Nanobody substitutions against an acetaldehyde dehydrogenase

A tryptophan, set in a short helix rich in aromatic residues, marks this site on an acetaldehyde dehydrogenase from Pseudomonadota. A second helix nearby offers both acidic and aliphatic side chains. The binder is a nanobody of 118 residues. Every structure and outcome here is a computer prediction, and none is a measurement.

Target sequence: MPDRVVFTPSALALTRRLRETFGPLIFHLSGGCCEGSAPMCFRQSDFRVGAQDVRLGMIEGCPFYVGPAQFNYWACCQLTVDVTTDGGDSFSLEAAEGVRFIVRSRLFTDEEVAELEAAGPPPAGPIGPRPTAV

Starting nanobody: QVQLVETGGGLVQAGGSLRLSCATSGFSIRLFLVGWYRQAPGKERELVASIGPYGSTDYADSVKGRFTISRDNAKNTISLEMNSLKPDDTAVYYCNILPGPFRSLDNWGQGTQVTVSS

Backbone model:
């Protein structure tokens, strides 16, 4: 089954550095309509995953989410997360290094579509329930 | 190659119903956000309904409660059930994927004419 999201070597290296500095991370793509869209990178402790947010994958143990409305647009595409030096002011953690995560996309092939359909929709909502109070 | 063939249009009295069908070939609709558009003479083409890869729907305000979009991924088809038709619904109806964040669409079918007489 193909991955819905993959990271370039530079994006993986940046993710590892940020995780060393800030602990467990989370990625969220809530906007953007074109190539070059930017996911936000947060500490997991600082971000609340919405019940309808769709988890596209896990990168180095860090979940990557997309908003439910945006999932309708991205479902047909494999996303590649890369890094650009076109930094700016941002609450995303990578801004501290003067860089930005960006997203590129390609359409899945017909074979990949068949595999993804057979696997069903990706999961939604936070990873793992907290223990229920007794 | 990529083809979109709309059928099911016609002349209908106000208050009537029609069901449009779109046969797609040359690509799979399975993971795409797809929809129906319409274009009346002298107006821009507008999206009237969309349906996501896993069944979520959205409708233009002017058609909510009257139109129902559906898809059949196995048949590679998109349908639009139109009820309580009004003269303002008169247009050529087209199906396509939504260009959204991914790309502009260059492939349109010939469309199917819907004419609602008062």
């Amino acid at each position: 089954m193909p991955d819905r999201v993959v990271f370039t070597p530079s994006a993986l290296a940046l993710t590892r550095r940020l995780r060393e500095t800030f602990g467990p991370l989370i990625f969220h793509l809530s906007g953007g309509c074109c190539e070059g869209s930017a996911p936000m990178c947060f500490r997991q402790s600082d971000f609340r995953v919405g019940a309808q947010d769709v988890r596209l994958g896990m990168i180095e143990g860090c979940p990557f989410y997309v908003g439910p409305a945006q999932f309708n647009y991205w479902a047909c595409c494999q996303l590649t997360v890369d890094v650009t030096t076109d930094g700016g002011d941002s609450f995303s953690l990578e801004a501290a290094e003067g860089v930005r995560f960006i997203v590129r996309s390609r359409l899945f092939t017909d074979e990949e579509v068949a595999e993804l359909e057979a696997a069903g929709p990706p999961p939604a909502g936070p990873i793992g329930p907290r223990p229920t109070a007794v | 190659q990529v083809q979109l063939v709309e059928t099911g249009g016609g002349l209908v009295q106000a208050g009537g119903s029609l069901r449009l069908s779109c046969a797609t070939s040359g690509f799979s609709i399975r993971l795409f956000l797809v929809g129906w558009y319409r274009q009346a003479p002298g107006k821009e083409r507008e999206l009237v309904a969309s349906i996501g890869p896993y069944g979520s729907t959205d409708y233009a305000d002017s058609v909510k409660g009257r139109f129902t979009i559906s898809r059949d991924n196995a048949k590679n088809t998109i349908s639009l059930e139109m009820n309580s038709l009004k003269p303002d619904d008169t247009a050529v109806y087209y199906c396509n994927i939504l260009p959204g964040p991914f790309r502009s669409l260059d492939n349109w079918g010939q469309g199917t004419q819907v004419t609602v007489s008062s």

Numbering is sequential along each chain, with no antibody scheme, and residues are the nanobody's unless labelled as the target's. At the start, CDR1 lies across both helices, CDR2 meets target Arg4, Phe71 and Asn72, and CDR3 reaches target Tyr73, Cys76 and Cys77. Each variant is compared with the parent sequence, the best design so far.

1. The variant p.Arg30Gln/Leu33Ile/Tyr54Ala/Pro101Asn ranks lower and is dropped. In the parent sequence, Arg30 forms a salt bridge with target Glu117, Tyr54 hydrogen-bonds to target Arg4, and Leu33 and Pro101 rest against target Tyr73. The variant cannot be placed reliably, but losing both the charge and the ring plausibly hurts.

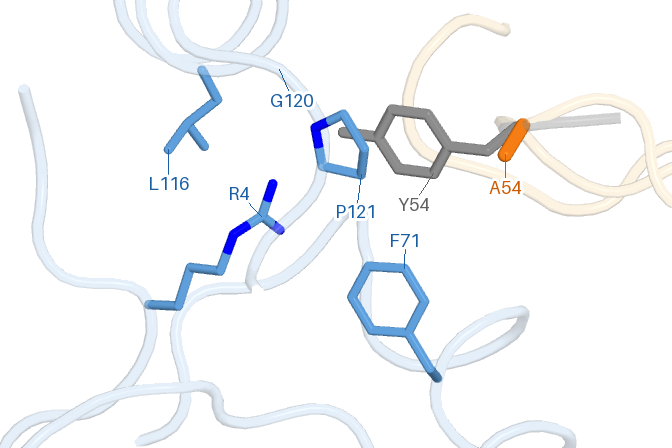
Position 54 with p.Tyr54Ala overlaid on the parent pose, old side chain gray and new orange, beside target Arg4, Phe71 and Pro121 in blue. These views use one predicted model apiece and draw its polar contacts as dashes; the text follows the consensus of the predictions, so the two can differ.

2. With p.Ser28Thr/Leu98Ile, computed binding goes up, and both substitutions are carried forward. In CDR3, Leu98 only grazes target Tyr73, whereas Ile98 settles against it, perhaps because its branch lies nearer the backbone. In CDR1, Thr28 stays at the fringe of target Asp110, much like serine.

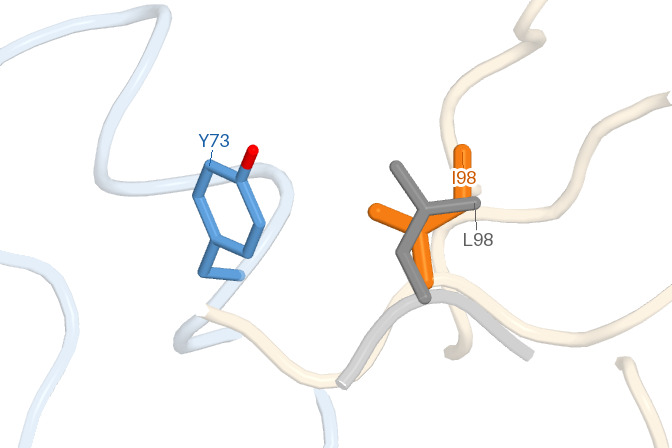
The substitution p.Leu98Ile beside target Tyr73.

3. The combination p.Ile29Phe/Phe32Arg/Phe102Leu/Arg103Pro is predicted to boost binding and becomes the parent sequence. Phe102 has no steady partner by this stage, but the smaller Leu102 makes hydrophobic contact with target Trp74 and Cys77. Arg32 keeps phenylalanine's contact with target Cys76 but not Leu107, while Phe29 and Pro103 make no lasting contact. Elsewhere, Leu31 gains target Glu117, Arg30 loses target Val113, and Ile98 loosens from target Tyr73. Leucine's fit is a plausible cause, though it is not isolated.

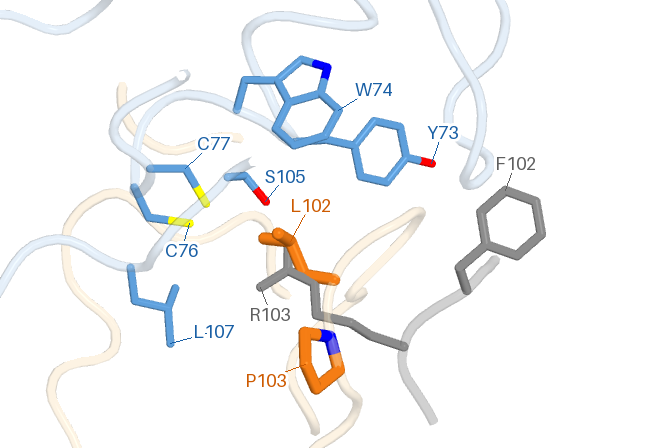
The substitutions p.Phe102Leu/Arg103Pro, with the old binder overlaid on the new pose, near target Trp74, Cys77 and Leu107.

4. Computed binding goes down sharply for p.Phe29Ile/Arg30Ser/Gly52Tyr/Leu102Gly, so the parent sequence stays. Glycine has no side chain to offer target Trp74 and Cys77, and Ser30 reduces the salt bridge with target Glu117 to a hydrogen bond. Tyr52 presses against target Asn72, while Leu33 and Ser56 lose that residue, suggesting that the new ring crowds them out.

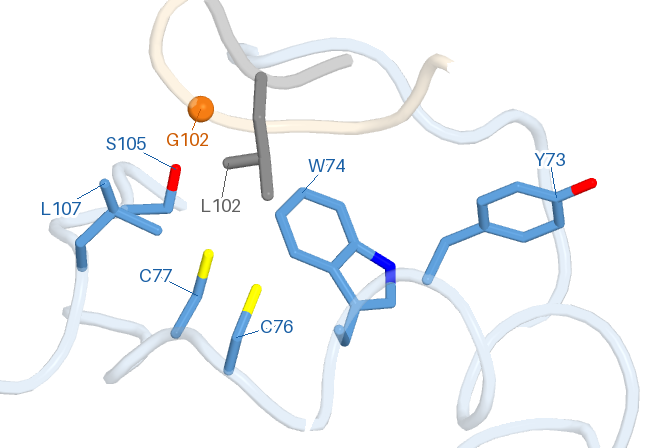
The substitution p.Leu102Gly near target Trp74, Cys76 and Cys77.

5. The pair p.Leu33Phe/Pro99Ala ranks higher, and both are kept. Phe33 meets target Asn72 and Tyr73 just as leucine does, and Ala99, like proline, only brushes target Tyr73. A broader aromatic face or a more flexible CDR3 might help, but the unchanged contacts do not settle the matter.

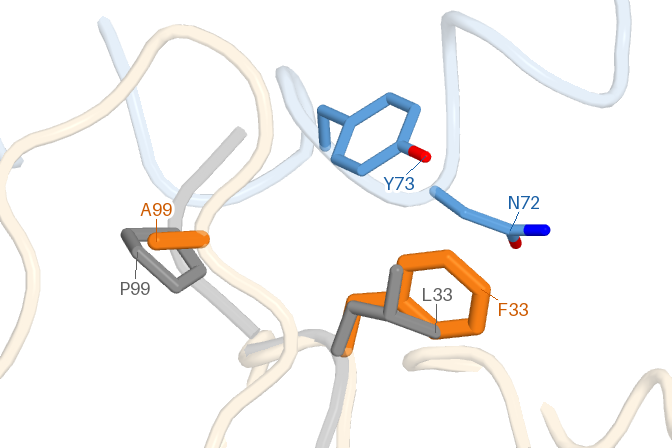
The substitutions p.Leu33Phe/Pro99Ala beside target Asn72 and Tyr73.

6. The variant p.Leu31Val/Phe33Tyr/Pro53Leu/Tyr54Phe ranks far lower and is set aside. No dependable pose emerges, so only the parent contacts can guide us. Valine shortens Leu31, which spans target Ala75, Cys76, Val113, Leu116 and Glu117, and Phe54 lacks the hydroxyl that could bond to target Arg4. Tyr33 and Leu53 also add bulk near target Asn72.

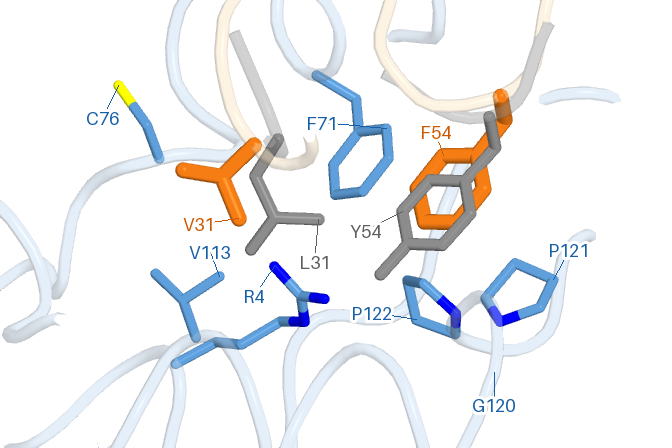
The substitutions p.Leu31Val/Tyr54Phe, with target Arg4, Phe71, Cys76 and Val113.

7. The pair p.Leu31Gly/Ile98Trp is predicted to diminish binding greatly and is discarded. Glycine removes the hydrophobic side chain bridging the two target helices, while tryptophan puts a large ring where Ile98 just skims target Tyr73. Either could be responsible, and the variant's position on the target is uncertain.

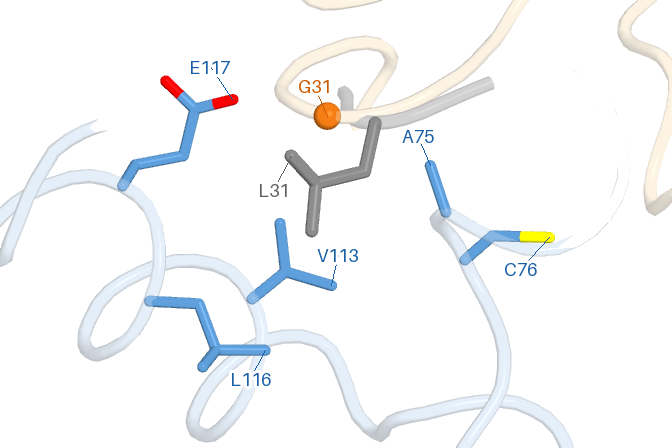
The substitution p.Leu31Gly among target Ala75, Cys76, Val113, Leu116 and Glu117.

8. For p.Arg32Val/Ser56Asn, computed binding goes down steeply, leaving the parent sequence in place. There, Arg32 lies along target Cys76 and Ser56 hydrogen-bonds to target Asn72. Valine may be too short to replace arginine's long aliphatic stem, though no trustworthy pose is available to show it.

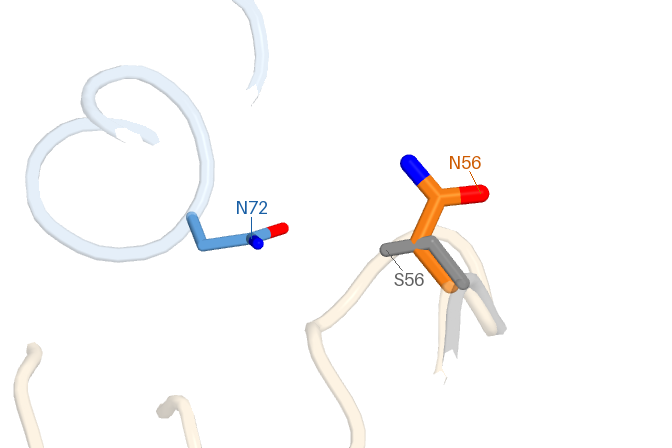
The substitution p.Ser56Asn overlaid on the parent pose, beside target Asn72.

9. The variant p.Arg32Val/Gly100Phe also ranks much lower, is not kept, and has no well-defined pose. Gly100 sits at the edge of target Tyr73, where a ring could clash or distort CDR3. Val32 recurs in two unfavorable variants, which casts suspicion on it without isolating it.

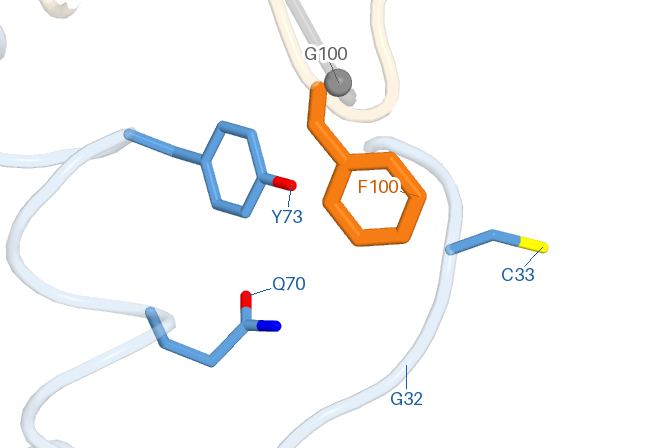
The substitution p.Gly100Phe overlaid on the parent pose, near target Gly32, Cys33, Gln70 and Tyr73.

10. A large fall in computed binding follows p.Thr28Ile/Arg32Leu/Ser56Asp/Leu102Arg, and none is retained. The charged Arg102 leaves target Trp74 and Cys77 and only skirts target Ser105 and Leu107. In the current parent sequence, Thr28 hydrogen-bonds to target Asp110, which isoleucine's side chain cannot do, and Asp56 gives up the bond to target Asn72. Leu32 still reaches target Cys76 and Phe27 gains target Asp110 and Val113, apparently too little to compensate.

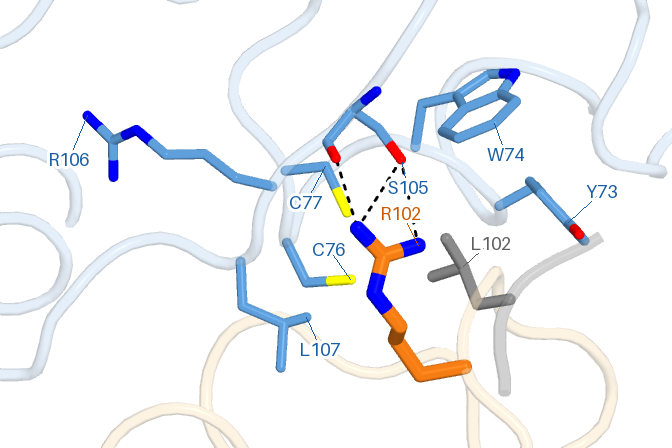
The substitution p.Leu102Arg near target Trp74, Cys77, Ser105 and Leu107.

11. Restoring two starting residues with p.Phe33Leu/Leu102Phe is predicted to diminish binding markedly, so the parent sequence stands. Local contacts explain little: Leu33 keeps target Asn72 and Tyr73, and Phe102 adds target Cys76 to Trp74 and Cys77. However, Thr28 loses target Asp110 and Val113 while Arg30 regains the latter, hinting at a shifted CDR1. Touching more residues need not mean fitting better.

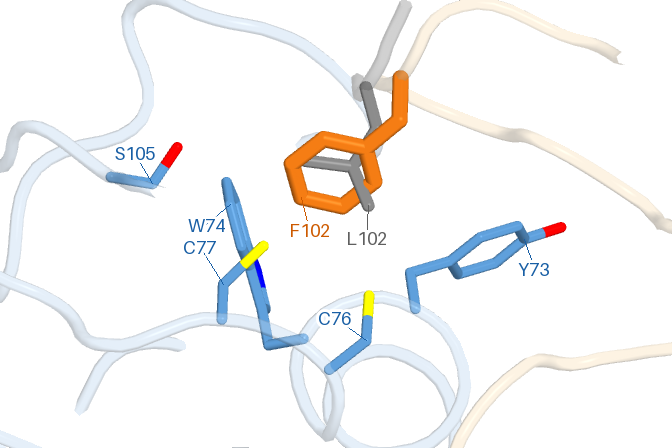
The substitution p.Leu102Phe beside target Trp74, Cys76 and Cys77.

12. The variant p.Arg30Leu/Phe33Thr/Ile98Ser/Leu102Met ranks far lower and goes no further. Leu30 touches target Val113 and Glu117 but cannot form a salt bridge. Thr33 trades aromatic packing for a hydrogen bond to the backbone of target Asn72, and neither it nor Ser98 holds target Tyr73. Met102 moves to target Arg106 and Leu107, and Thr28 again loses its partners. Uncovering the target's aromatic residues is one likely cost.

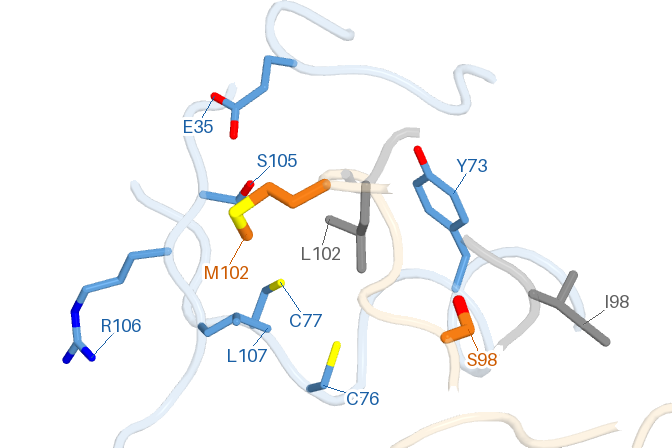
The substitutions p.Ile98Ser/Leu102Met near target Tyr73, Cys77, Arg106 and Leu107.

13. With p.Arg30Pro/Tyr54Ser, computed binding goes down heavily, and the pair is rejected. The pose is unresolved, but proline removes the charge facing target Glu117 and constrains the CDR1 backbone. Serine keeps a hydroxyl yet lacks the ring with which Tyr54 covers target Phe71, Gly120 and Pro121.

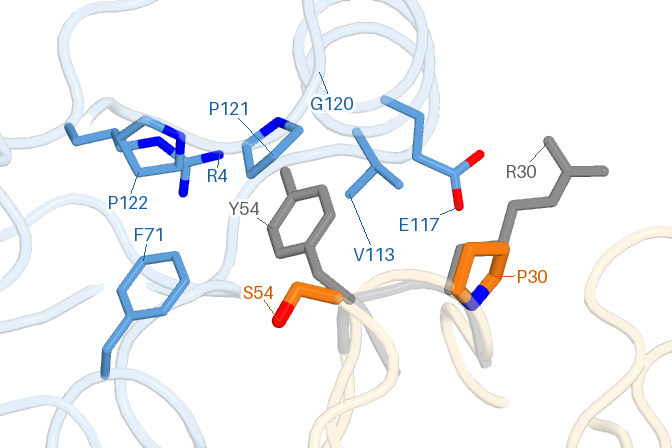
The substitutions p.Arg30Pro/Tyr54Ser overlaid on the parent pose, near target Arg4, Phe71, Glu117 and Pro121.

14. The pair p.Ser56Arg/Pro101Asp ranks well below the parent sequence, a large loss, and is dropped. Pro101 nestles against target Cys34, Tyr73 and Trp74, whereas Asp101 finds no stable partner. A carboxylate probably suits this nonpolar patch poorly, especially with target Glu35 nearby. Arg56 exchanges the bond to target Asn72 for contact with target Pro68.

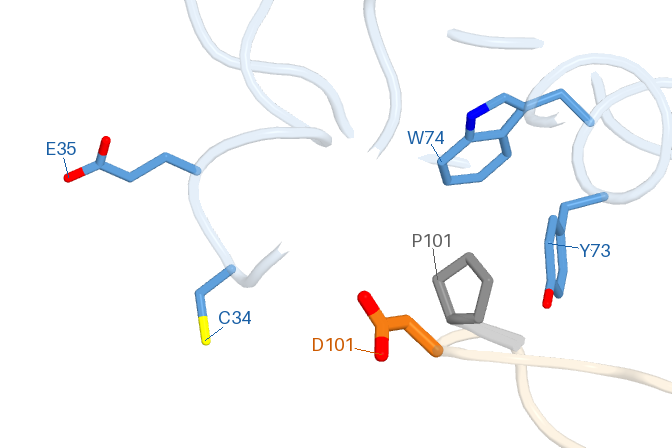
The substitution p.Pro101Asp near target Cys34, Glu35, Tyr73 and Trp74.

15. Computed binding is essentially unchanged by p.Thr28Asn/Ser56Thr, and the parent sequence is retained. Asn28 preserves the hydrogen bond to target Asp110 but loses target Val113, and Thr56 has no steady contact. The Ser56 bond therefore seems dispensable, and its loss alone probably does not explain the earlier declines.

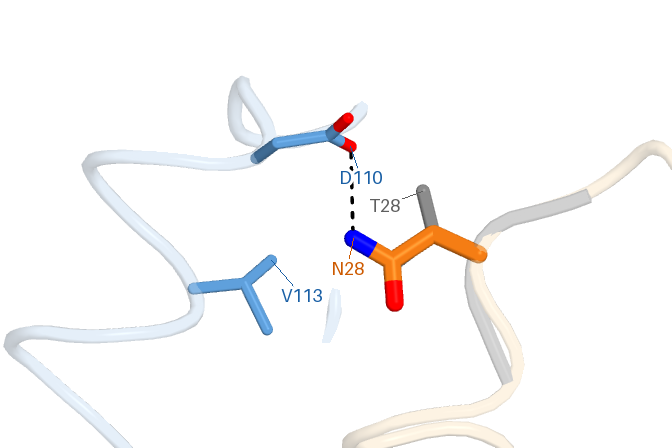
The substitution p.Thr28Asn beside target Asp110 and Val113.

The best design is variant 5, which ranks far higher than the start and has a confidently predicted interface. It carries p.Ser28Thr/Ile29Phe/Phe32Arg/Leu33Phe/Leu98Ile/Pro99Ala/Phe102Leu/Arg103Pro.

Final nanobody: QVQLVETGGGLVQAGGSLRLSCATSGFTFRLRFVGWYRQAPGKERELVASIGPYGSTDYADSVKGRFTISRDNAKNTISLEMNSLKPDDTAVYYCNIIAGPLPSLDNWGQGTQVTVSS

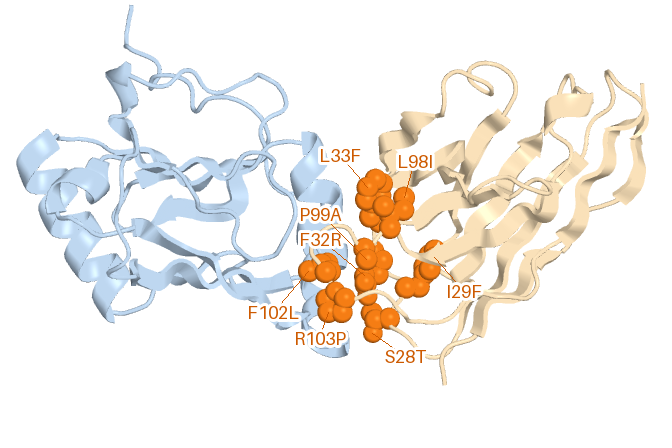
The final complex, target pale blue and nanobody pale orange, with side chains that differ from the start as orange spheres.

Since every variant changes several residues, preferences at single positions remain inferences. The predictions favor nonpolar cover for the target's aromatic helix: Phe33 against target Asn72 and Tyr73, Pro101 against target Tyr73 and Trp74, and Leu102 against target Trp74 and Cys77. They favor Leu31 between the helices and a long side chain, such as Arg32, beside target Cys76. Around this core, they favor a positive charge at 30 for target Glu117, a hydrogen-bond donor at 28 for target Asp110, and Tyr54 for target Arg4, Phe71 and Pro121. Position 56 appears to tolerate serine or threonine. The predictions argue against shrinking 31 or 54, placing valine at 32, adding charge at 101 or 102, and introducing large rings at 52, 98 or 100.